# Swaps in a nanobody against TnpV

The target is the TnpV protein from Vagococcus.

Target sequence: MEHSQLSVYETFNQISSSEEATIYWGKYGRLALSCLKEQAPDVYVKLVMTNKLTPWVHETNEWLTAHRLRLLNKALDAAPLPKEASIKEIADHHIKISASLEETITMELINKIQTTSFVSP

Starting nanobody, numbered sequentially rather than by an antibody scheme: QVQLVESGGGSVQAGGSLRLSCAASGSTDSIFTIGWFRQAPGKEREGVAALRTVKARTYYADSVKGRFTVSLDNAKNTVYLQMNSLKPEDTALYYCAAETMFGLDPLDPGSYQYWGQGTQVTVSA

Predicted structure:
Amino acid sequence: MEHSQLSVYETFNQISSSEEATIYWGKYGRLALSCLKEQAPDVYVKLVMTNKLTPWVHETNEWLTAHRLRLLNKALDAAPLPKEASIKEIADHHIKISASLEETITMELINKIQTTSFVSP
Amino acid sequence: QVQLVESGGGSVQAGGSLRLSCAASGSTDSIFTIGWFRQAPGKEREGVAALRTVKARTYYADSVKGRFTVSLDNAKNTVYLQMNSLKPEDTALYYCAAETMFGLDPLDPGSYQYWGQGTQVTVSA
Repeated sequence: MEHSQLSVYETFNQISSSEEATIYWGKYGRLALSCLKEQAPDVYVKLVMTNKLTPWVHETNEWLTAHRLRLLNKALDAAPLPKEASIKEIADHHIKISASLEETITMELINKIQTTSFVSP
Repeated sequence: QVQLVESGGGSVQAGGSLRLSCAASGSTDSIFTIGWFRQAPGKEREGVAALRTVKARTYYADSVKGRFTVSLDNAKNTVYLQMNSLKPEDTALYYCAAETMFGLDPLDPGSYQYWGQGTQVTVSA
């Protein structure tokens, strides 16, 4: 466990930009980690001390990424573009919806952290 | 709102096999984890196996590793628990449970919001 996980981490640590850190943790992994530290620092410390932080961050990123896609598809179904929409019209539509989705996901994540009893103290 | 219905319980001799099914309906897109739990008379409910719905990662209690397998059929919104090499100690009421959003310990019953009615598994010596 420790050696193979460390080897993957060491490879990614050769990348020093914030864009590269997003590649390692994922957009929603970084968001989840930031929210956890701010909203529930005692839970953050427990996850670090029990070696559960990294799997939690990755699993949360994976789920929120899938959740975002599901929300996007529902939003597009609720507000469909005409078949003849240009590439620019399609891109502008997705940008508008995406901004709203990002706010929704952030609020859902904060609310879950604040209201969920993490059952392993 | 998620509804869960277990099936497949029954009686079997030690060494035998059973497969439990958990059919999920309702807001199944919100499910982060489906877990199997069991409770023997006079004991607390304990985690047996669990499956994360994204990438289908699986988790097992030490007492069942190598004998039990959890799997998902996305087309049917159904999770299965294949139980092989059953022992009298596996005798219990088995529950399916669902956890929405995210959680820490996939085998902790306190992490789960939705529960089925339970299905009895009895393993005779």

All structures and outcomes here are computed predictions, plausible but unverified by experiment.

## Step 1: V54W, F102Q, D108N

Q: Are V54W in CDR2, with F102Q and D108N in CDR3, likely to strengthen binding?

A: Yes, likely, and this becomes the baseline, the design that further swaps build on. W54 keeps valine's contacts with target E62 and W63 and adds E59. Q102 leaves much of phenylalanine's hydrophobic patch but hydrogen-bonds to target T60 and the W56 backbone. N108 bonds to target S120, where aspartate had no steady partner. The binder also shifts, so no single swap earns the credit.

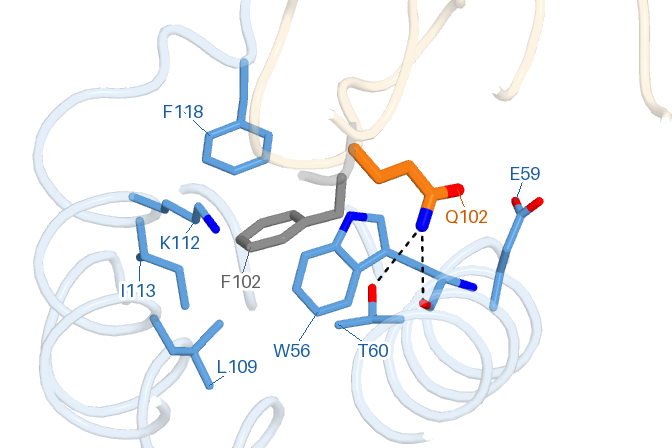
F102Q near target W56, T60 and F118, with the old side chain gray, the new one orange and target residues blue. Dashes in these pictures mark polar contacts in a single prediction; only those that persist from model to model count as bonds in the text.

## Step 2: N108Y

Q: Does N108Y in CDR3 lose or gain affinity relative to the baseline?

A: It is predicted to lose affinity, so N108 stays. Tyrosine lies against target V119, S120 and P121 and bonds to the V119 backbone, but gives up asparagine's hydrogen bond to S120. Broader contact is not necessarily better contact.

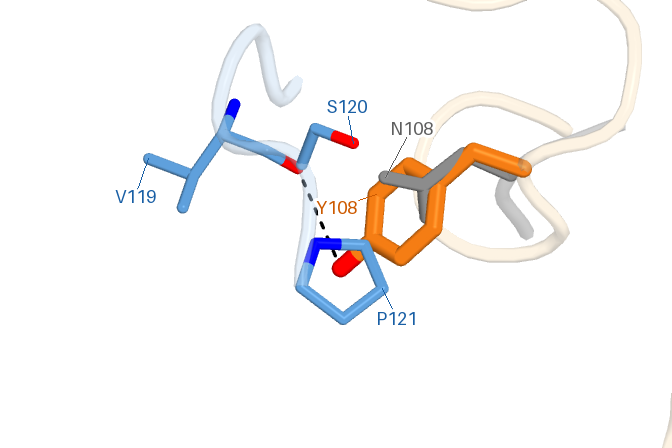
N108Y beside target V119, S120 and P121.

## Step 3: R52N, G103T

Q: Before I order R52N in CDR2 with G103T in CDR3, do they hurt binding?

A: Yes, predicted binding suffers badly, with no reliable placement on the target, and neither is kept. Asparagine cannot replace R52's salt bridge to target E59, while threonine may restrict the loop where glycine grazes target F118. Either could be responsible.

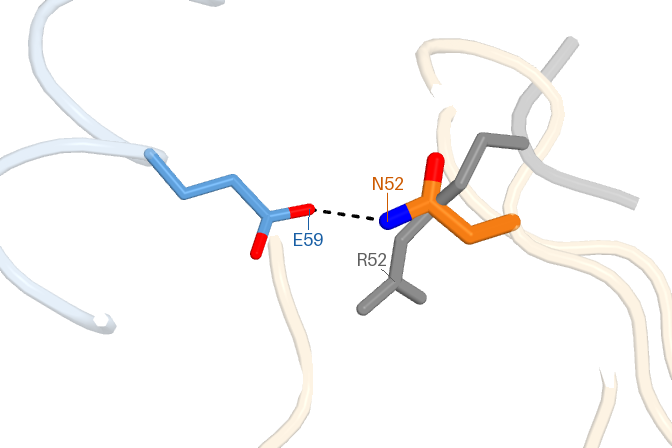
R52N beside target E59.

## Step 4: S30H, N108H, S111P

Q: Are S30H in CDR1, with N108H and S111P in CDR3, likely to strengthen binding?

A: No, they probably weaken it greatly, and the baseline stands. N108 bonds to target S120, while the two serines only brush the target. Proline could distort CDR3, but the variant's position is too uncertain to establish a cause.

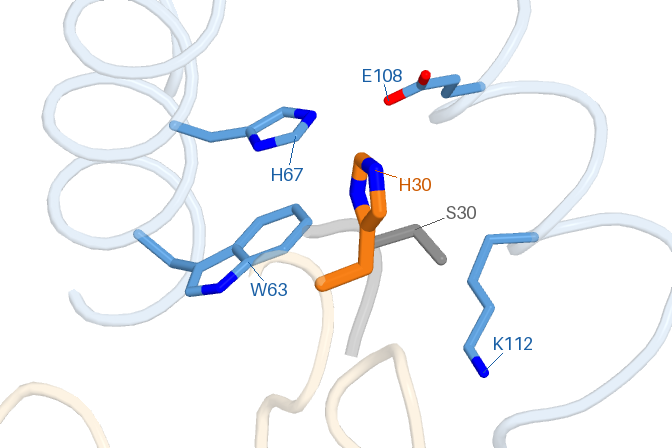
S30H near target W63, H67, E108 and K112.

## Step 5: G110S

Q: Could you tell me whether G110S in CDR3 loses or gains affinity?

A: It gains predicted affinity and joins the baseline. Glycine skims target S117 and V119, whereas serine rests on V119 and hydrogen-bonds to its backbone. Binder S111 also gains a backbone bond with target S117. These additions seem to outweigh hydrogen bonds lost by binder D29 and N108.

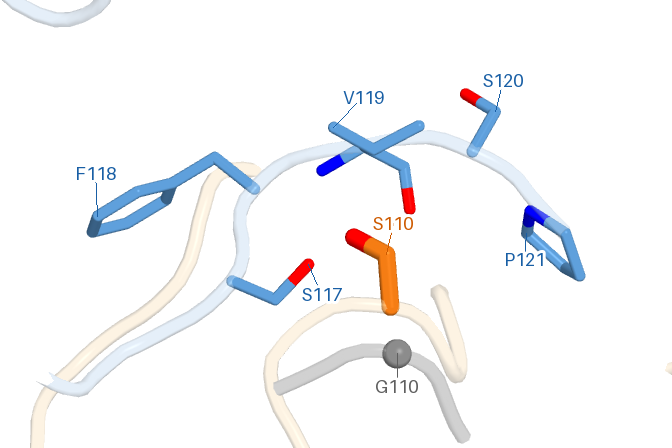
G110S along the target loop from S117 to P121.

## Step 6: M101Q

Q: Before M101Q in CDR3 goes on the order sheet, does it hurt binding?

A: Yes, modelled binding suffers severely, with no convincing complex, so M101 stays. Methionine nestles among target W56, T60, L109, K112 and T116. Glutamine is similar in length, but its polar amide is probably costly to bury there.

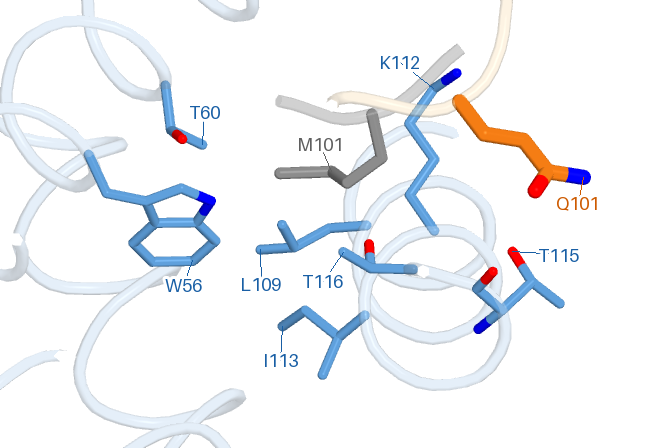
M101Q among target W56, T60, L109 and K112.

## Step 7: F32V

Q: Is F32V in CDR1 likely to strengthen binding?

A: No, it probably weakens it sharply, and F32 is retained. The ring lies against target E59 and W63. Valine is also hydrophobic but may be too short to fill that space, and the variant finds no dependable position.

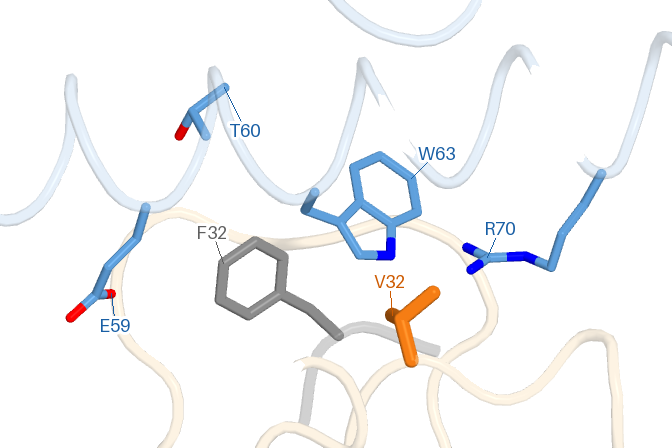
F32V near target E59 and W63.

## Step 8: I31Y

Q: Does I31Y in CDR1 lose or gain affinity?

A: It is expected to lose affinity, so I31 stays. Isoleucine's backbone bond to target W63 gives way to a glancing contact, and the binder shifts, perhaps to accommodate the ring. Binder E99 gains a salt bridge to target K112, but binder D29 loses its bridge to target K74, and binder M101 leaves target W56.

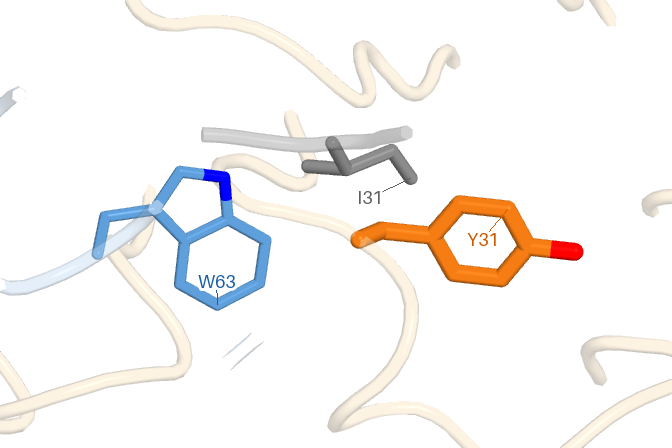
I31Y beside target W63.

## Step 9: F32Y, W54A, S110K

Q: Before I order F32Y, W54A and S110K, one in each CDR, do they hurt binding?

A: Yes, computed binding suffers heavily, no clear arrangement emerges, and all are dropped. Alanine removes the ring covering target E59, E62 and W63. Tyrosine adds a hydroxyl near that patch, and lysine replaces the small serine bonded to target V119. Their effects cannot be separated.

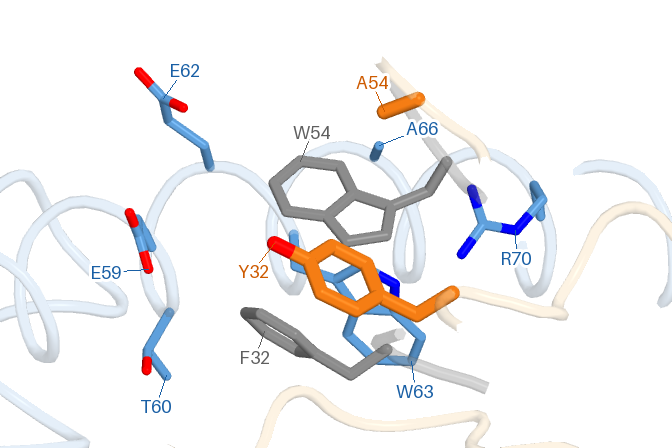
F32Y and W54A near target E59, E62 and W63.

## Step 10: W54L, K55S

Q: Are W54L and K55S in CDR2 likely to strengthen binding?

A: No, they probably weaken it greatly, leaving no trustworthy fit, and the baseline holds. Leucine offers less packing surface than tryptophan, and serine cannot make K55's salt bridges to target E59 and E62. Both losses may matter.

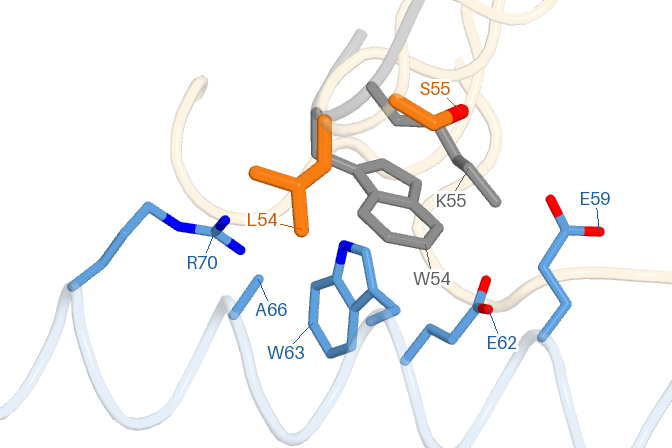
W54L and K55S, overlaid on the baseline's pose, near target E59, E62 and W63.

## Step 11: L104F, S111G

Q: With L104F and S111G in CDR3, is affinity lost or gained?

A: A large loss is predicted, with the binder's placement unresolved, so neither is kept. Phenylalanine may crowd leucine's spot against target L47 and F118. Glycine could still make S111's backbone bond to target S117, but may loosen the loop.

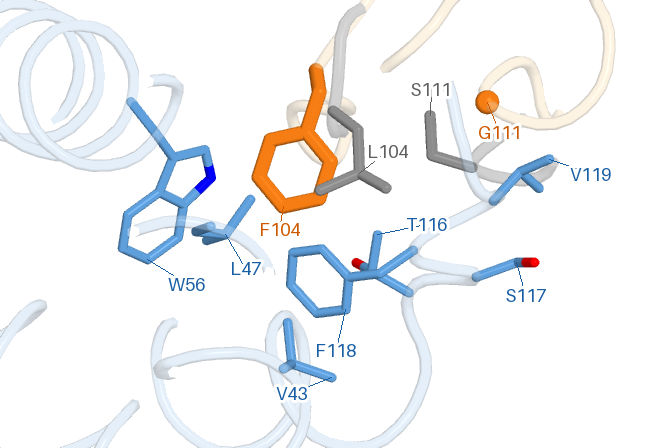
L104F and S111G near target L47, S117 and F118.

## Step 12: Q102N, P109W, S111Q

Q: Before I order Q102N, P109W and S111Q in CDR3, do they hurt binding?

A: Yes, predicted binding suffers, and the baseline remains. The shorter N102 still holds target W56 but bonds to E59 instead of T60. Q111 touches target V119 without serine's backbone bond to S117. Binder position 109 has no steady partner either way. Binder K55 also loses its bridge to target E59, which may contribute.

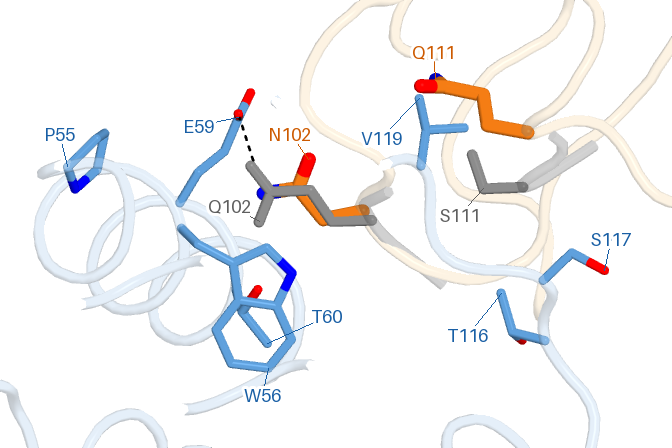
Q102N and S111Q near target W56, E59, T60, S117 and V119.

## Step 13: F32Y, T100F, S111G

Q: Are F32Y in CDR1, with T100F and S111G in CDR3, likely to strengthen binding?

A: No, they probably weaken it, and none is kept. Y32 hydrogen-bonds to target E59 instead of packing against it. F100 meets target L64 and E108, its backbone bond moving from K112 to W63. G111 bonds to target K112 instead of S117. Binder I31 and S110 lose hydrogen bonds, suggesting that the new contacts displace better ones.

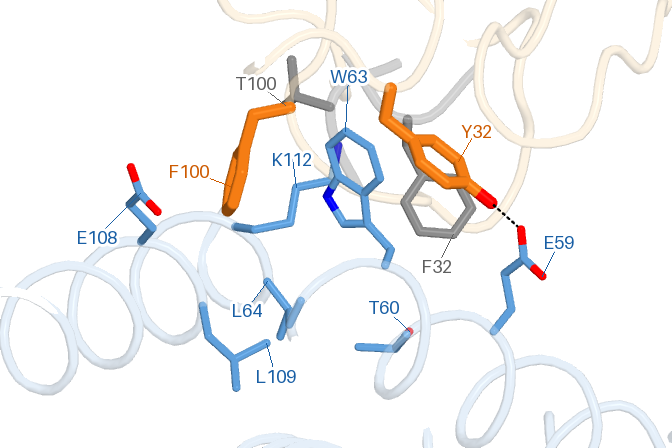
T100F and F32Y near target E59, W63, L64 and E108.

## Step 14: W54V, Q102F, S110R

Q: Does W54V in CDR2, with Q102F and S110R in CDR3, lose or gain affinity?

A: It loses much of its predicted affinity and has no credible docking position, so the baseline stands. Two swaps restore starting residues, removing W54's broad ring and Q102's bond to target T60. Arginine may also fit poorly in serine's place beside target V119.

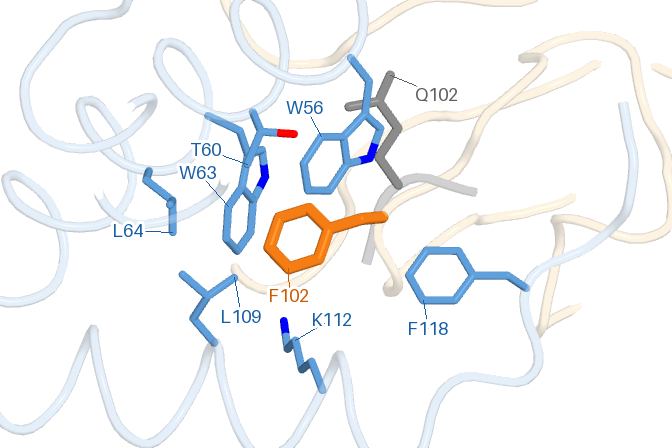
Q102F near target W56, T60, L109 and F118.

## Step 15: K55M

Q: Before K55M in CDR2 goes on the order sheet, does it hurt binding?

A: Yes, binding is expected to suffer greatly, with no settled complex, so K55 stays. Methionine has roughly lysine's reach but no charge, which points to the salt bridges with target E59 and E62 as important.

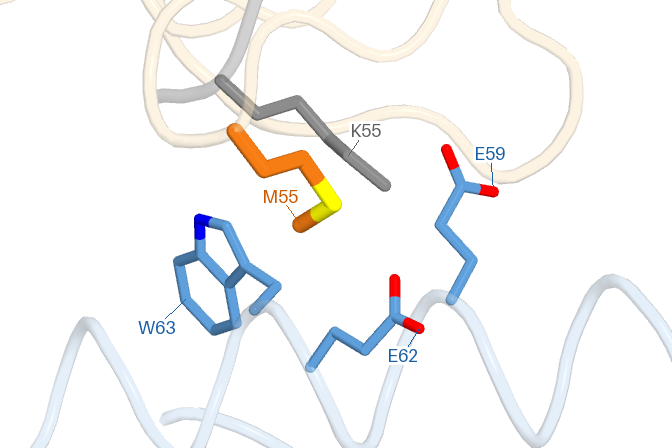
K55M beside target E59, E62 and W63.

## Step 16: S110Y

Q: Is S110Y in CDR3 likely to strengthen binding?

A: No, it probably weakens it drastically, and S110 stays. The variant cannot be placed with confidence. Tyrosine keeps a hydroxyl, but its bulky ring presumably holds that group too far out to copy serine's bond to the target V119 backbone.

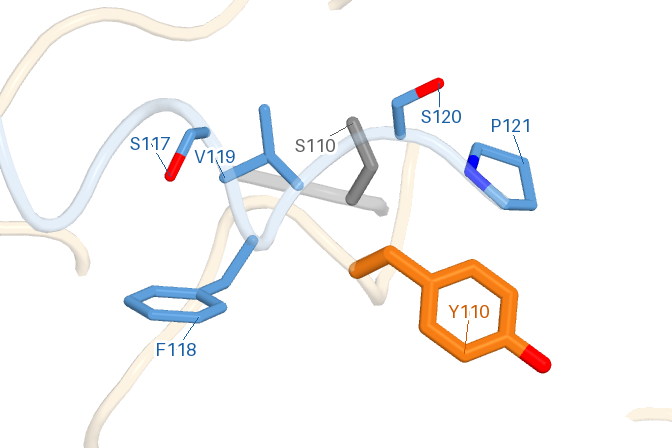
S110Y along the target loop from S117 to P121.

## Step 17: S30Q, A56D

Q: Could you tell me whether S30Q in CDR1 with A56D in CDR2 loses or gains affinity?

A: It gains predicted affinity, and both enter the baseline. Serine only grazes target W63 and K112, while the longer glutamine hydrogen-bonds to E108 and K112. Binder position 56 has no steady contact before or after. Q30 is therefore the likelier contributor, though neither swap is tested alone.

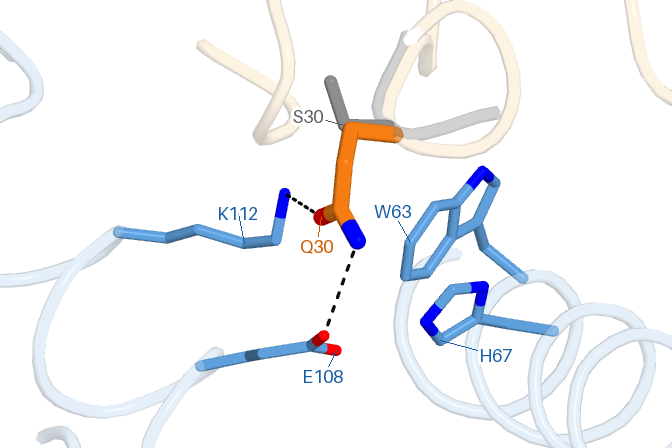
S30Q near target W63, E108 and K112.

## Step 18: Q102H

Q: Before I order Q102H in CDR3, does it hurt binding?

A: Yes, modelled binding suffers, so Q102 stays. Histidine still lies against target W56 and adds a bond to E59, but lacks glutamine's side-chain bond to the W56 backbone. Binder N108 also loses a bond to the target V119 backbone. Glutamine's reach and flexibility seem to suit this site better.

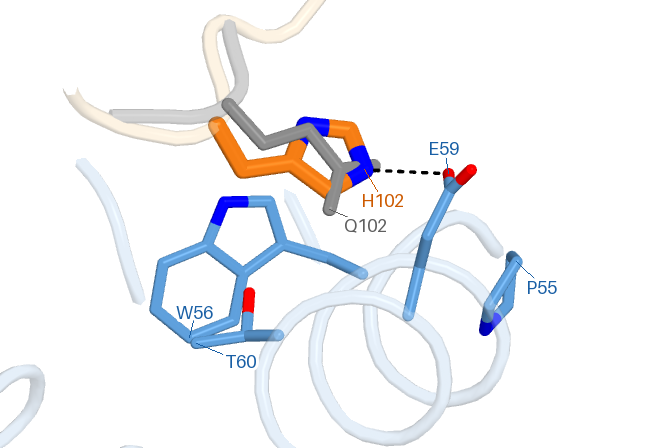
Q102H near target W56, E59 and T60.

## The best design and what TnpV favors

The design from step 17 is the best overall and is predicted to bind far better than the start. It carries S30Q, V54W, A56D, F102Q, D108N and G110S.

Final sequence: QVQLVESGGGSVQAGGSLRLSCAASGSTDQIFTIGWFRQAPGKEREGVAALRTWKDRTYYADSVKGRFTVSLDNAKNTVYLQMNSLKPEDTALYYCAAETMQGLDPLNPSSYQYWGQGTQVTVSA

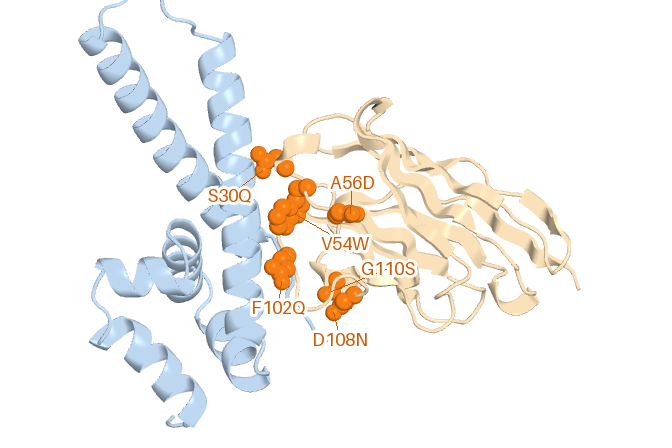
The whole final complex, with the target pale blue, the binder pale orange and side chains that differ from the start as orange spheres.

Along the target helix bearing E59, E62 and W63, the predictions favor aromatic packing and positive charge. Single swaps support binder F32 and K55, while the evidence for W54 and R52 comes from combined swaps.

In CDR3, they favor hydrophobic M101 against target W56 and L109, with binder Q102 supplying hydrogen bonds alongside. Binder L104 probably suits target L47 and F118. The target loop around V119 appears to prefer compact polar partners, as with binder N108 and S110. In CDR1, a longer polar side chain such as Q30 can reach target E108 and K112.

The predictions argue against removing the charge at binder position 55, shrinking 32 to valine, making 101 polar, or placing histidine at 102 or tyrosine at 31, 108 or 110.